# Mutating a three-helix minibinder against FlgE

The starting design was a 73-residue minibinder whose three helices lay against a helical surface of the flagellar biosynthesis protein FlgE, from Gammaproteobacteria. Nothing here was measured in an experiment: both the structures and the effects on binding are computational predictions.

Target sequence: MAGISLTQIGSSGIQSGLEQAQRAAQDIARVGAGDADQQNSSLNSLVESSVDLLQAKNQVQASAQVVNAGDEMLGTIIDTIA

Starting design: MSEDEKELERLLKALAKGGPSDSNIRALLRFAIRLMPDIAAAFAKGHANHRPSGNQRATLRRIRSIADRAERA

Predicted complex (target, then binder):
């Protein structure tokens, strides 16, 4: 396992988490704008989007740790080779 | 259990008890909007030694813009 692979995996996870957050934020903005033609649908969307946004936060946080672990491995490998 | 997970659970319980009142919906909305700076902070931690891609920066800007619009609505 190489630090470059962890960095790539972590960066991919950050991108995925950001995309999930953007979709959830759009749904939240729709509810905030008062688009309430179907009250149950707006409620379900808000609940789902709030859960999704919290999951996105957790995913970006965890992925950032994976990037940092990859950076530490690359630094260690470079020092060892030298 | 994180403080955010505890708060979300509390808000969902209030929603189940009182239904989709304006107060419950607004409280959940404020919670969700508050998470967006936390995502930005986590993003910044992941880029302490890397420059973020243009796509990643653009997505984060859109999230912030959406949050600003939702807060003002």
């Amino acid at each position: 396992m190489a630090g470059i692979s962890l960095t790539q995996i972590g960066s991919s996870g950050i991108q995925s988490g950001l995309e999930q957050a953007q979709r959830a934020a759009q749904d939240i903005a729709r509810v905030g704008a008062g688009d309430a033609d179907q009250q149950n649908s707006s409620l379900n969307s808000l609940v789902e989007s709030s859960v999704d946004l919290l999951q996105a936060k957790n995913q970006v946080q965890a992925s950032a740790q994976v990037v940092n672990a990859g950076d530490e491995m690359l630094g260690t490998i470079i020092d060892t080779i030298a | 259990m994180s403080e955010d997970e505890k708060e979300l659970e509390r808000l969902l319980k209030a929603l189940a008890k009182g239904g989709p009142s304006d107060s419950n919906i607004r409280a959940l909305l404020r919670f969700a909007i508050r998470l967006m700076p936390d995502i930005a902070a986590a993003f910044a931690k992941g880029h302490a030694n890397h420059r973020p891609s243009g796509n990643q920066r653009a997505t984060l800007r859109r999230i912030r813009s959406i949050a600003d619009r939702a807060e003002r609505a």

On the binder's first helix, Leu8, Leu12 and Leu15 covered the target's Leu43, Val47, Val51 and Leu54, while binder Asp4 formed a salt bridge with target Lys57. The second helix supplied a long hydrophobic face, including Leu28, Leu35, Met36, Ile39, Ala42 and Phe43. In the following loop, binder His50 hydrogen-bonded to target Asp71. The third helix ran along the target from Ser11 to Ala29.

Each mutant was made from, and compared with, the best design up to that point, called the parent sequence.

## E5Q

Once E5Q was in the sequence, predicted affinity was essentially unchanged. Binder Glu5 had only grazed target Leu54 and Asn58, and glutamine just brushed Leu54. The charge at this peripheral first-helix position probably mattered little, and the mutation was not kept.

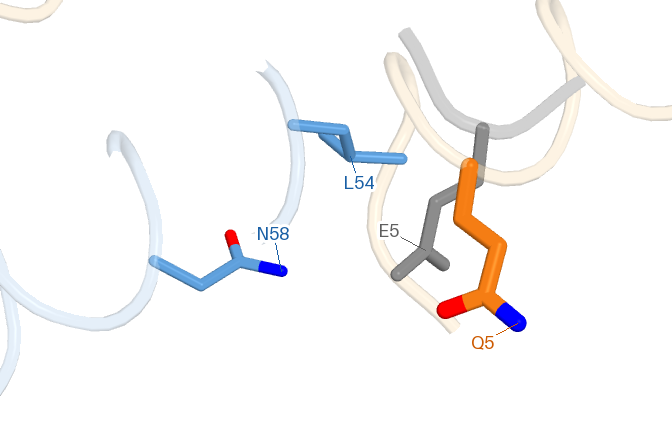
E5Q beside target Leu54 and Asn58, with the old side chain in gray, the new one in orange and target residues in blue. Throughout, dashed lines are the polar contacts of just the one model drawn; the discussion ignores those that don't recur across predictions.

## D38V

Against the target, the D38V mutant was predicted to perform worse than the parent sequence. Both aspartate and valine rested against target Lys57 from the second helix, but valine cannot complement a positive charge, which may explain the decline. Binder Arg62 also lost its hydrogen bond to target Gln22. The aspartate stayed.

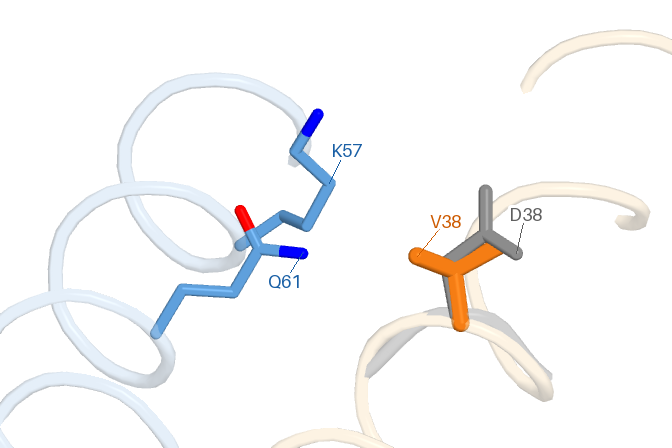
D38V with target Lys57 and Gln61.

## L28Y, G46V and S53Q

Together, L28Y, G46V and S53Q yielded a binder expected to grip the target far less firmly than the parent sequence. Binder Leu28 had nestled against target Leu46, Val47 and Ser50. Binder Gly46 had skimmed target Ile14, Ala64 and Val67, and the loop's Ser53 had lightly touched target Gln15.

The mutant could not be placed reliably on the target and was dropped. Every mutation added bulk, so crowding is plausible, but none can be blamed individually.

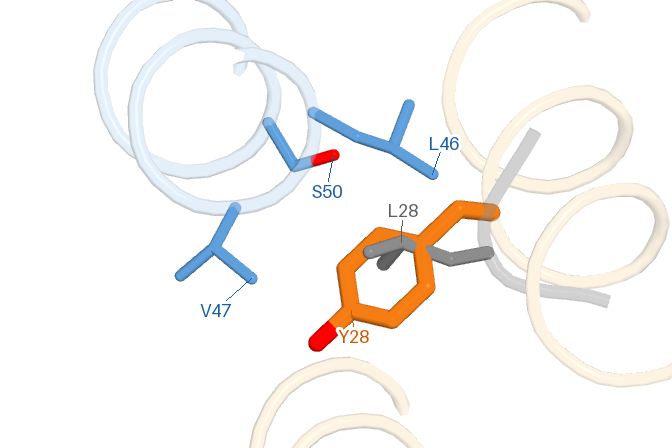
L28Y with target Leu46, Val47 and Ser50.

## F43P

The F43P mutant's computed affinity appeared lower than that of the parent sequence. Binder Phe43 had contacted target Ile14 and Leu18, whereas proline met Ile14 and Val60. Neighboring contacts shifted, and binder His50 lost its hydrogen bond to target Asp71. Proline removes the aromatic surface and lacks the backbone hydrogen that helices rely on, so it may also have distorted the second helix. Phenylalanine was retained.

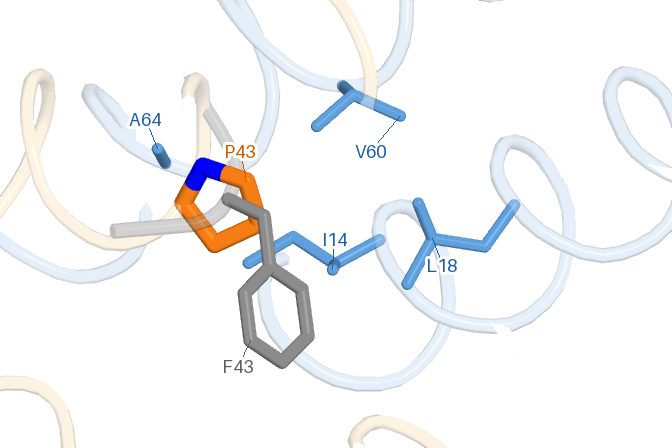
F43P among target Ile14, Leu18, Val60 and Ala64.

## L35F

All told, the L35F mutant was predicted to bind much more weakly. Binder Leu35, midway along the second helix, had sat against target Leu53 and Leu54. With phenylalanine, no dependable bound arrangement emerged. Both residues are hydrophobic, which suggests that the ring's size or shape was the problem. The leucine stayed.

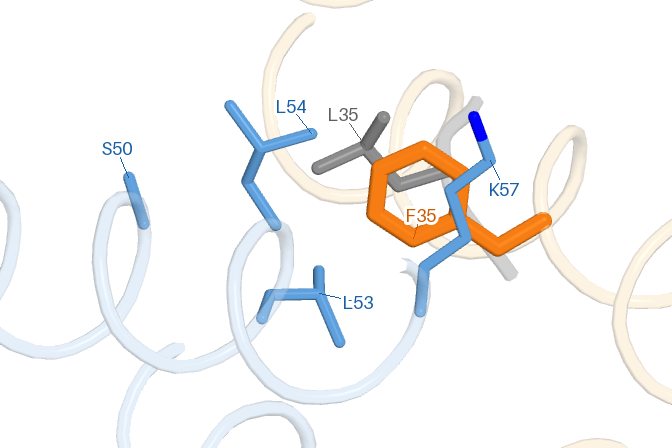
L35F with target Ser50, Leu53, Leu54 and Lys57.

## L12I

With L12I in place, modelled affinity stayed about the same. Isoleucine reached target Val47 from the first helix just as leucine had, so this contact apparently tolerated either branching pattern. The parent sequence was left as it was.

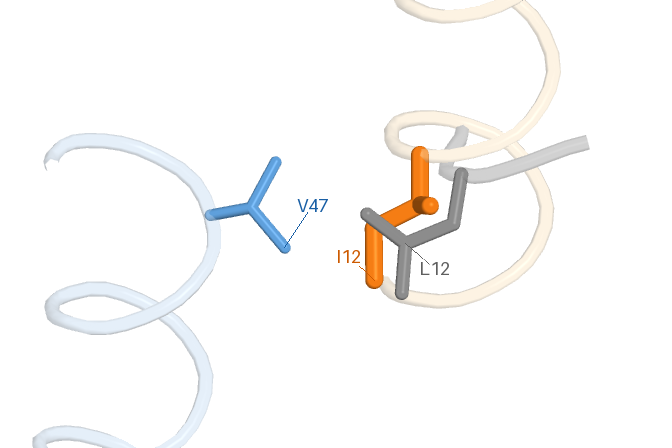
L12I next to target Val47.

## T59I

Against the target, the T59I mutant performed better than the parent sequence in the predictions. On the third helix, binder Thr59 had contacted target Leu18, and isoleucine extended that contact to Gln22. A larger, fully nonpolar side chain probably suited the leucine and the carbon stretch of the glutamine.

The gain came even though binder Gln56 lost its hydrogen bonding to target Ser11 and binder Ile63 drew away from target Leu18. T59I was carried forward.

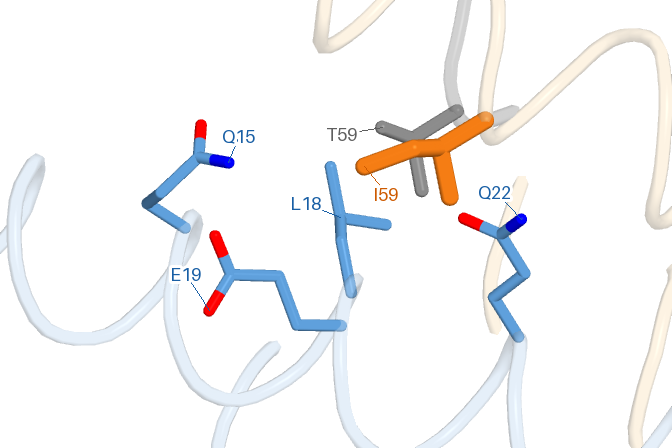
T59I with target Gln15, Leu18, Glu19 and Gln22.

## Q56W

Q56W yielded a binder with a far weaker predicted grip than the parent sequence. In the parent, binder Gln56 hydrogen-bonded to target Gln15 and leaned on Leu18. The mutant gave no trustworthy complex to inspect, but tryptophan may have been too large for this end of the third helix, or unable to reproduce the polar contact. It was discarded.

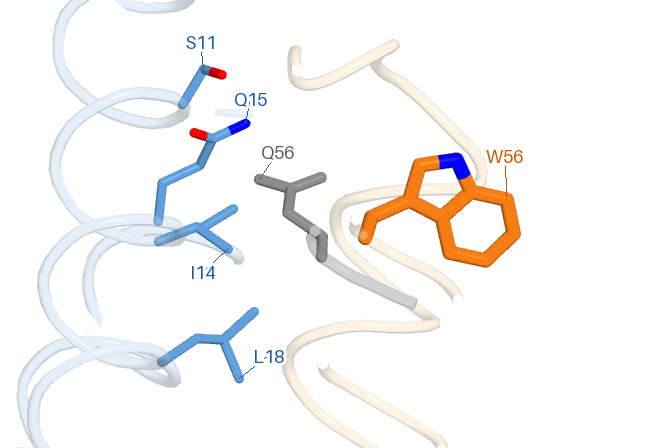
Q56W with target Ser11, Ile14, Gln15 and Leu18.

## I25E, L29R and N55E

With I25E, L29R and N55E combined, computed affinity seemed about the same as the parent sequence's. Binder position 25 remained at the fringe of the interface. Binder Arg29 preserved leucine's contact with target Leu46 and added a hydrogen bond to the backbone of target Ile28.

Binder Asn55 had grazed target Gln15, whereas Glu55 put a negative charge near target Glu19. That repulsion may have offset the new bond, although the effects were not separated. The set was not kept.

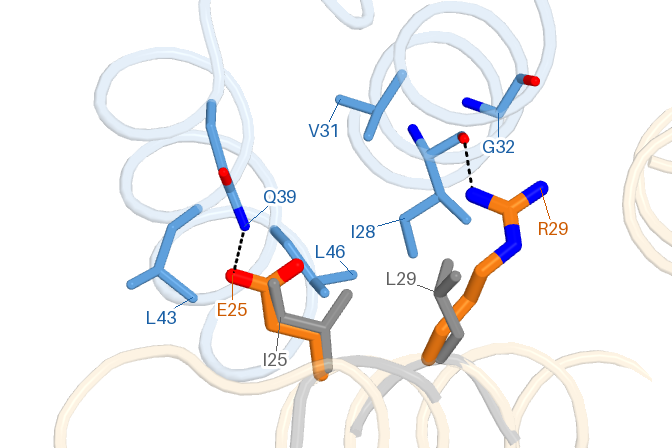
L29R and I25E with target Ile28, Val31, Gly32, Gln39, Leu43 and Leu46.

## L15E, I59M and I63L

Overall, the mutant carrying L15E, I59M and I63L was expected to bind more weakly. Binder Glu15 still met target Leu43, but now set a charge against a hydrophobic residue. On the third helix, Met59 contacted target Leu18 and Glu19, and Leu63 kept target Ala21, but both gave up target Gln22. The binder's Asp4 and Leu8 also slipped off target Leu54. Any of these changes could have contributed, and the parent sequence stood.

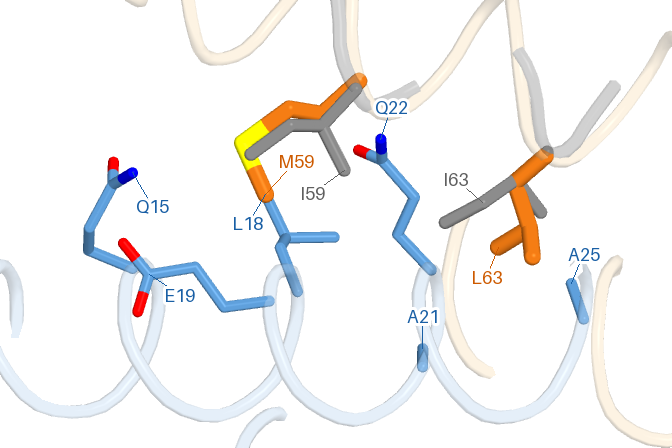
I59M and I63L with target Gln15, Leu18, Glu19, Ala21, Gln22 and Ala25.

## A42T

Once A42T was introduced, predicted affinity fell sharply. Binder Ala42 had fitted against target Val60 and Gln61, while threonine held only Gln61. The salt bridge from binder Asp38 to target Lys57 disappeared, as did the contact between binder Ile59 and target Gln22. A branched, polar side chain in an alanine-sized space may have nudged the second helix out of position. Alanine was retained.

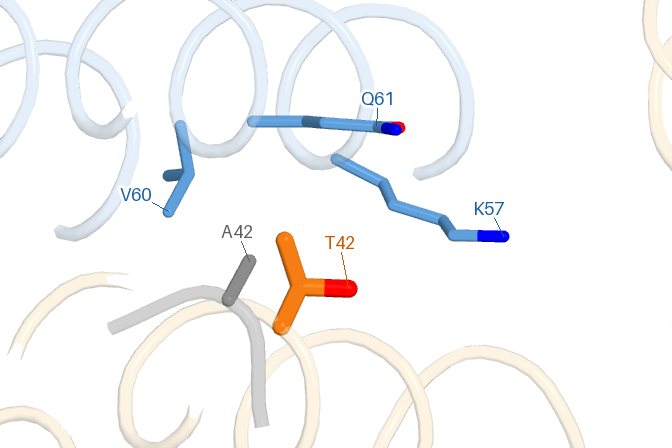
A42T with target Lys57, Val60 and Gln61.

## L15I, L29R and I66N

Against the target, the combination of L15I, L29R and I66N was computed to outperform the parent sequence. Binder Ile15 maintained the hydrophobic contact with target Leu43. Binder Arg29 kept target Leu46 and also reached Gly32, while binder Asn66 lay against target Ala25, Gln26 and Ala29, as isoleucine had.

Nearby packing was reshuffled, with binder Arg69 gaining target Ala29 and binder Ile39 trading target Leu53 for Ala21. The contacts do not single out a cause, and L29R had already appeared in a neutral combination. All three mutations were carried forward.

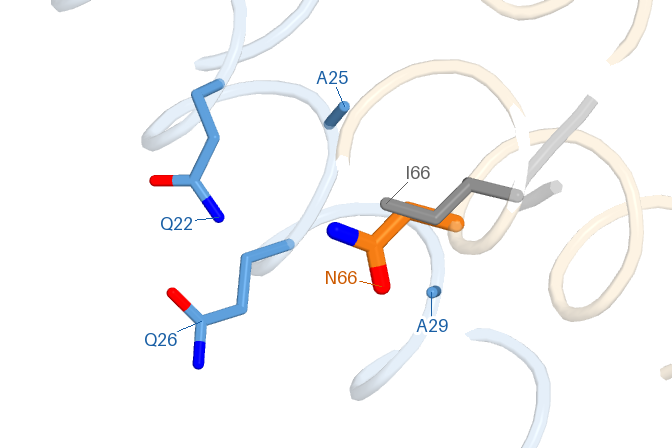
I66N with target Gln22, Ala25, Gln26 and Ala29.

## I63L

On its own, I63L yielded a binder predicted to hold the target about as firmly as the parent sequence. Leucine again kept target Ala21 and lost Gln22. This hints that the earlier decline with L15E and I59M owed more to those mutations, though the parent sequence had since changed. Isoleucine remained.

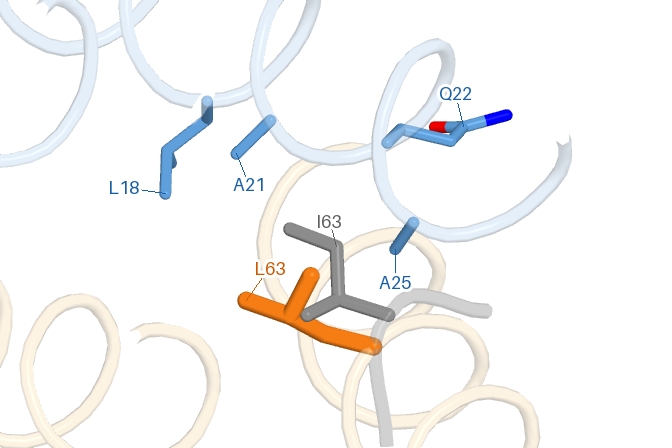
I63L with target Leu18, Ala21, Gln22 and Ala25.

## D4Y

The D4Y mutant's modelled affinity came out lower than that of the parent sequence. Binder Asp4 had touched target Leu54 and formed a salt bridge with Lys57. Tyrosine lay against both but offered no charge, and binder Asp38 lost its own bridge to the same lysine. As with D38V, removing an acid near target Lys57 appeared costly, and the mutation was dropped.

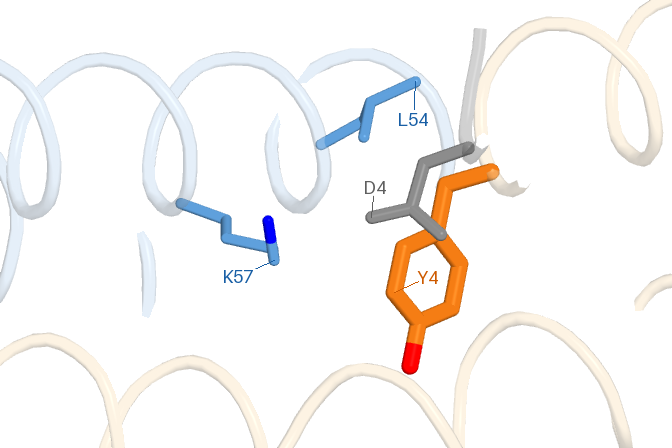
D4Y beside target Leu54 and Lys57.

## L8Y

All told, the L8Y mutant bound much like the parent sequence in the predictions. Tyrosine preserved binder Leu8's contacts with target Val51 and Leu54, added Ser50 and hydrogen-bonded to the backbone of target Val47. There was apparently room for a ring on this part of the first helix, but the contacts do not explain why it brought no gain. It was not adopted.

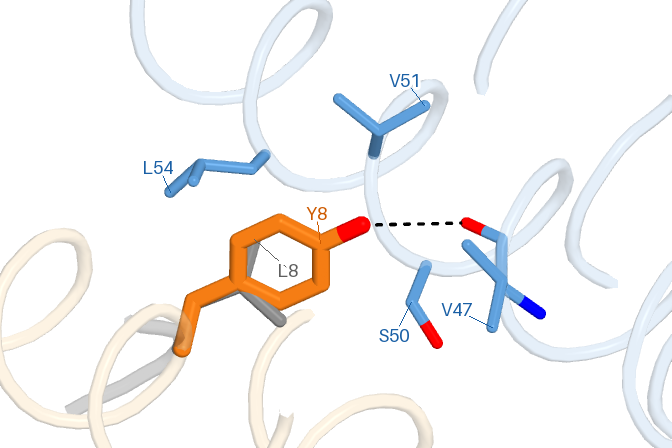
L8Y with target Val47, Ser50, Val51 and Leu54.

## L12V

Once L12V was in the sequence, expected affinity hardly moved. The shorter valine only brushed target Val47, where leucine had made full contact. Together with L12I, this suggests that binder position 12 carried little of the load. The parent sequence kept its leucine.

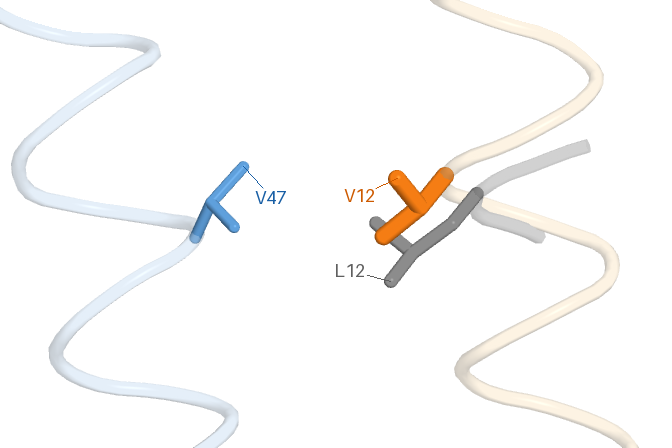
L12V next to target Val47.

## N49H

Against the target, the N49H mutant was predicted to perform on par with the parent sequence. In the binder's loop, Asn49 had scarcely reached target Asp71, and histidine settled against it. The closer contact brought no hydrogen bond or salt bridge, perhaps explaining the lack of effect. The mutation was left out.

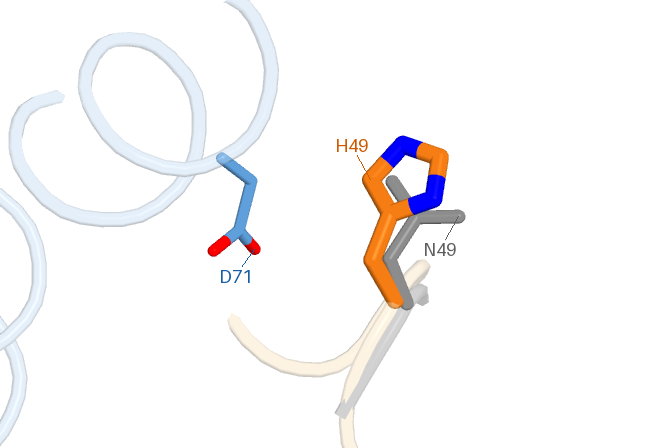
N49H beside target Asp71.

## A73Q

A73Q yielded a binder computed to grip the target more firmly than the parent sequence. The binder's terminal Ala73 had rested on target Gly32 and Ala33. Glutamine kept Gly32 and hydrogen-bonded to the backbone of target Ala29. Small target residues leave the backbone accessible, which probably made this patch a good match for a long, polar side chain. A73Q was kept.

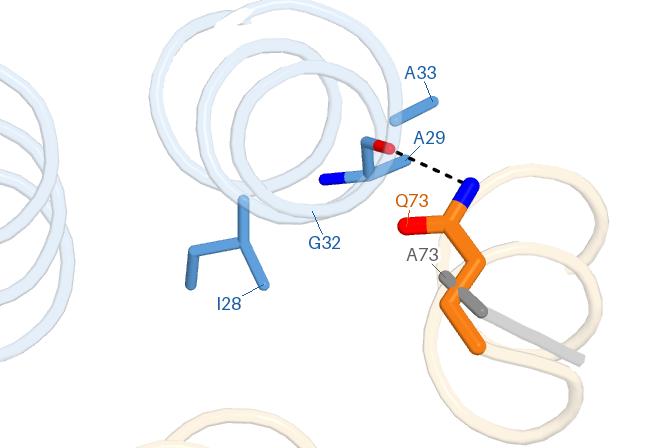
A73Q with target Ile28, Ala29, Gly32 and Ala33.

## The final design

The best design combined L15I, L29R, T59I, I66N and A73Q. It was predicted to bind far better than the starting design, with a confidently modelled interface.

Final sequence: MSEDEKELERLLKAIAKGGPSDSNIRALRRFAIRLMPDIAAAFAKGHANHRPSGNQRAILRRIRSNADRAERQ

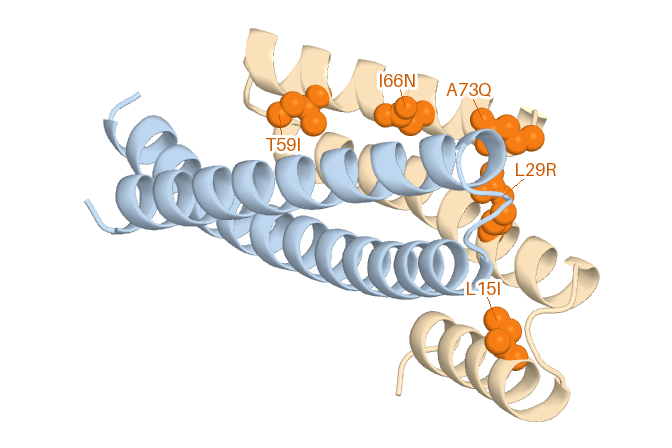
The final complex, with the target in pale blue, the binder in pale orange and the side chains that differ from the start as orange spheres.

## What FlgE wants from a binder

The predictions favored a closely fitted hydrophobic second helix: binder Leu28 on target Leu46 and Val47, Leu35 on target Leu53 and Leu54, Ala42 on target Val60 and Gln61, and Phe43 on target Ile14 and Leu18. On the third helix, they preferred isoleucine to threonine at position 59, spanning target Leu18 and Gln22.

Around that core, they favored acids at binder positions 4 and 38 facing target Lys57, and glutamines at 56 and 73 hydrogen-bonding to target Gln15 and the Ala29 backbone, respectively. The binder's Ile15, Arg29 and Asn66 were supported only as a group. Binder positions 5, 8, 12, 49 and 63 tolerated the single mutations tried without improving.

The predictions argued against proline at binder position 43, against removing either acid near target Lys57, and most strongly against the larger side chains tried at binder positions 35, 42 and 56. At position 42, even the small step from alanine to threonine carried a large predicted cost.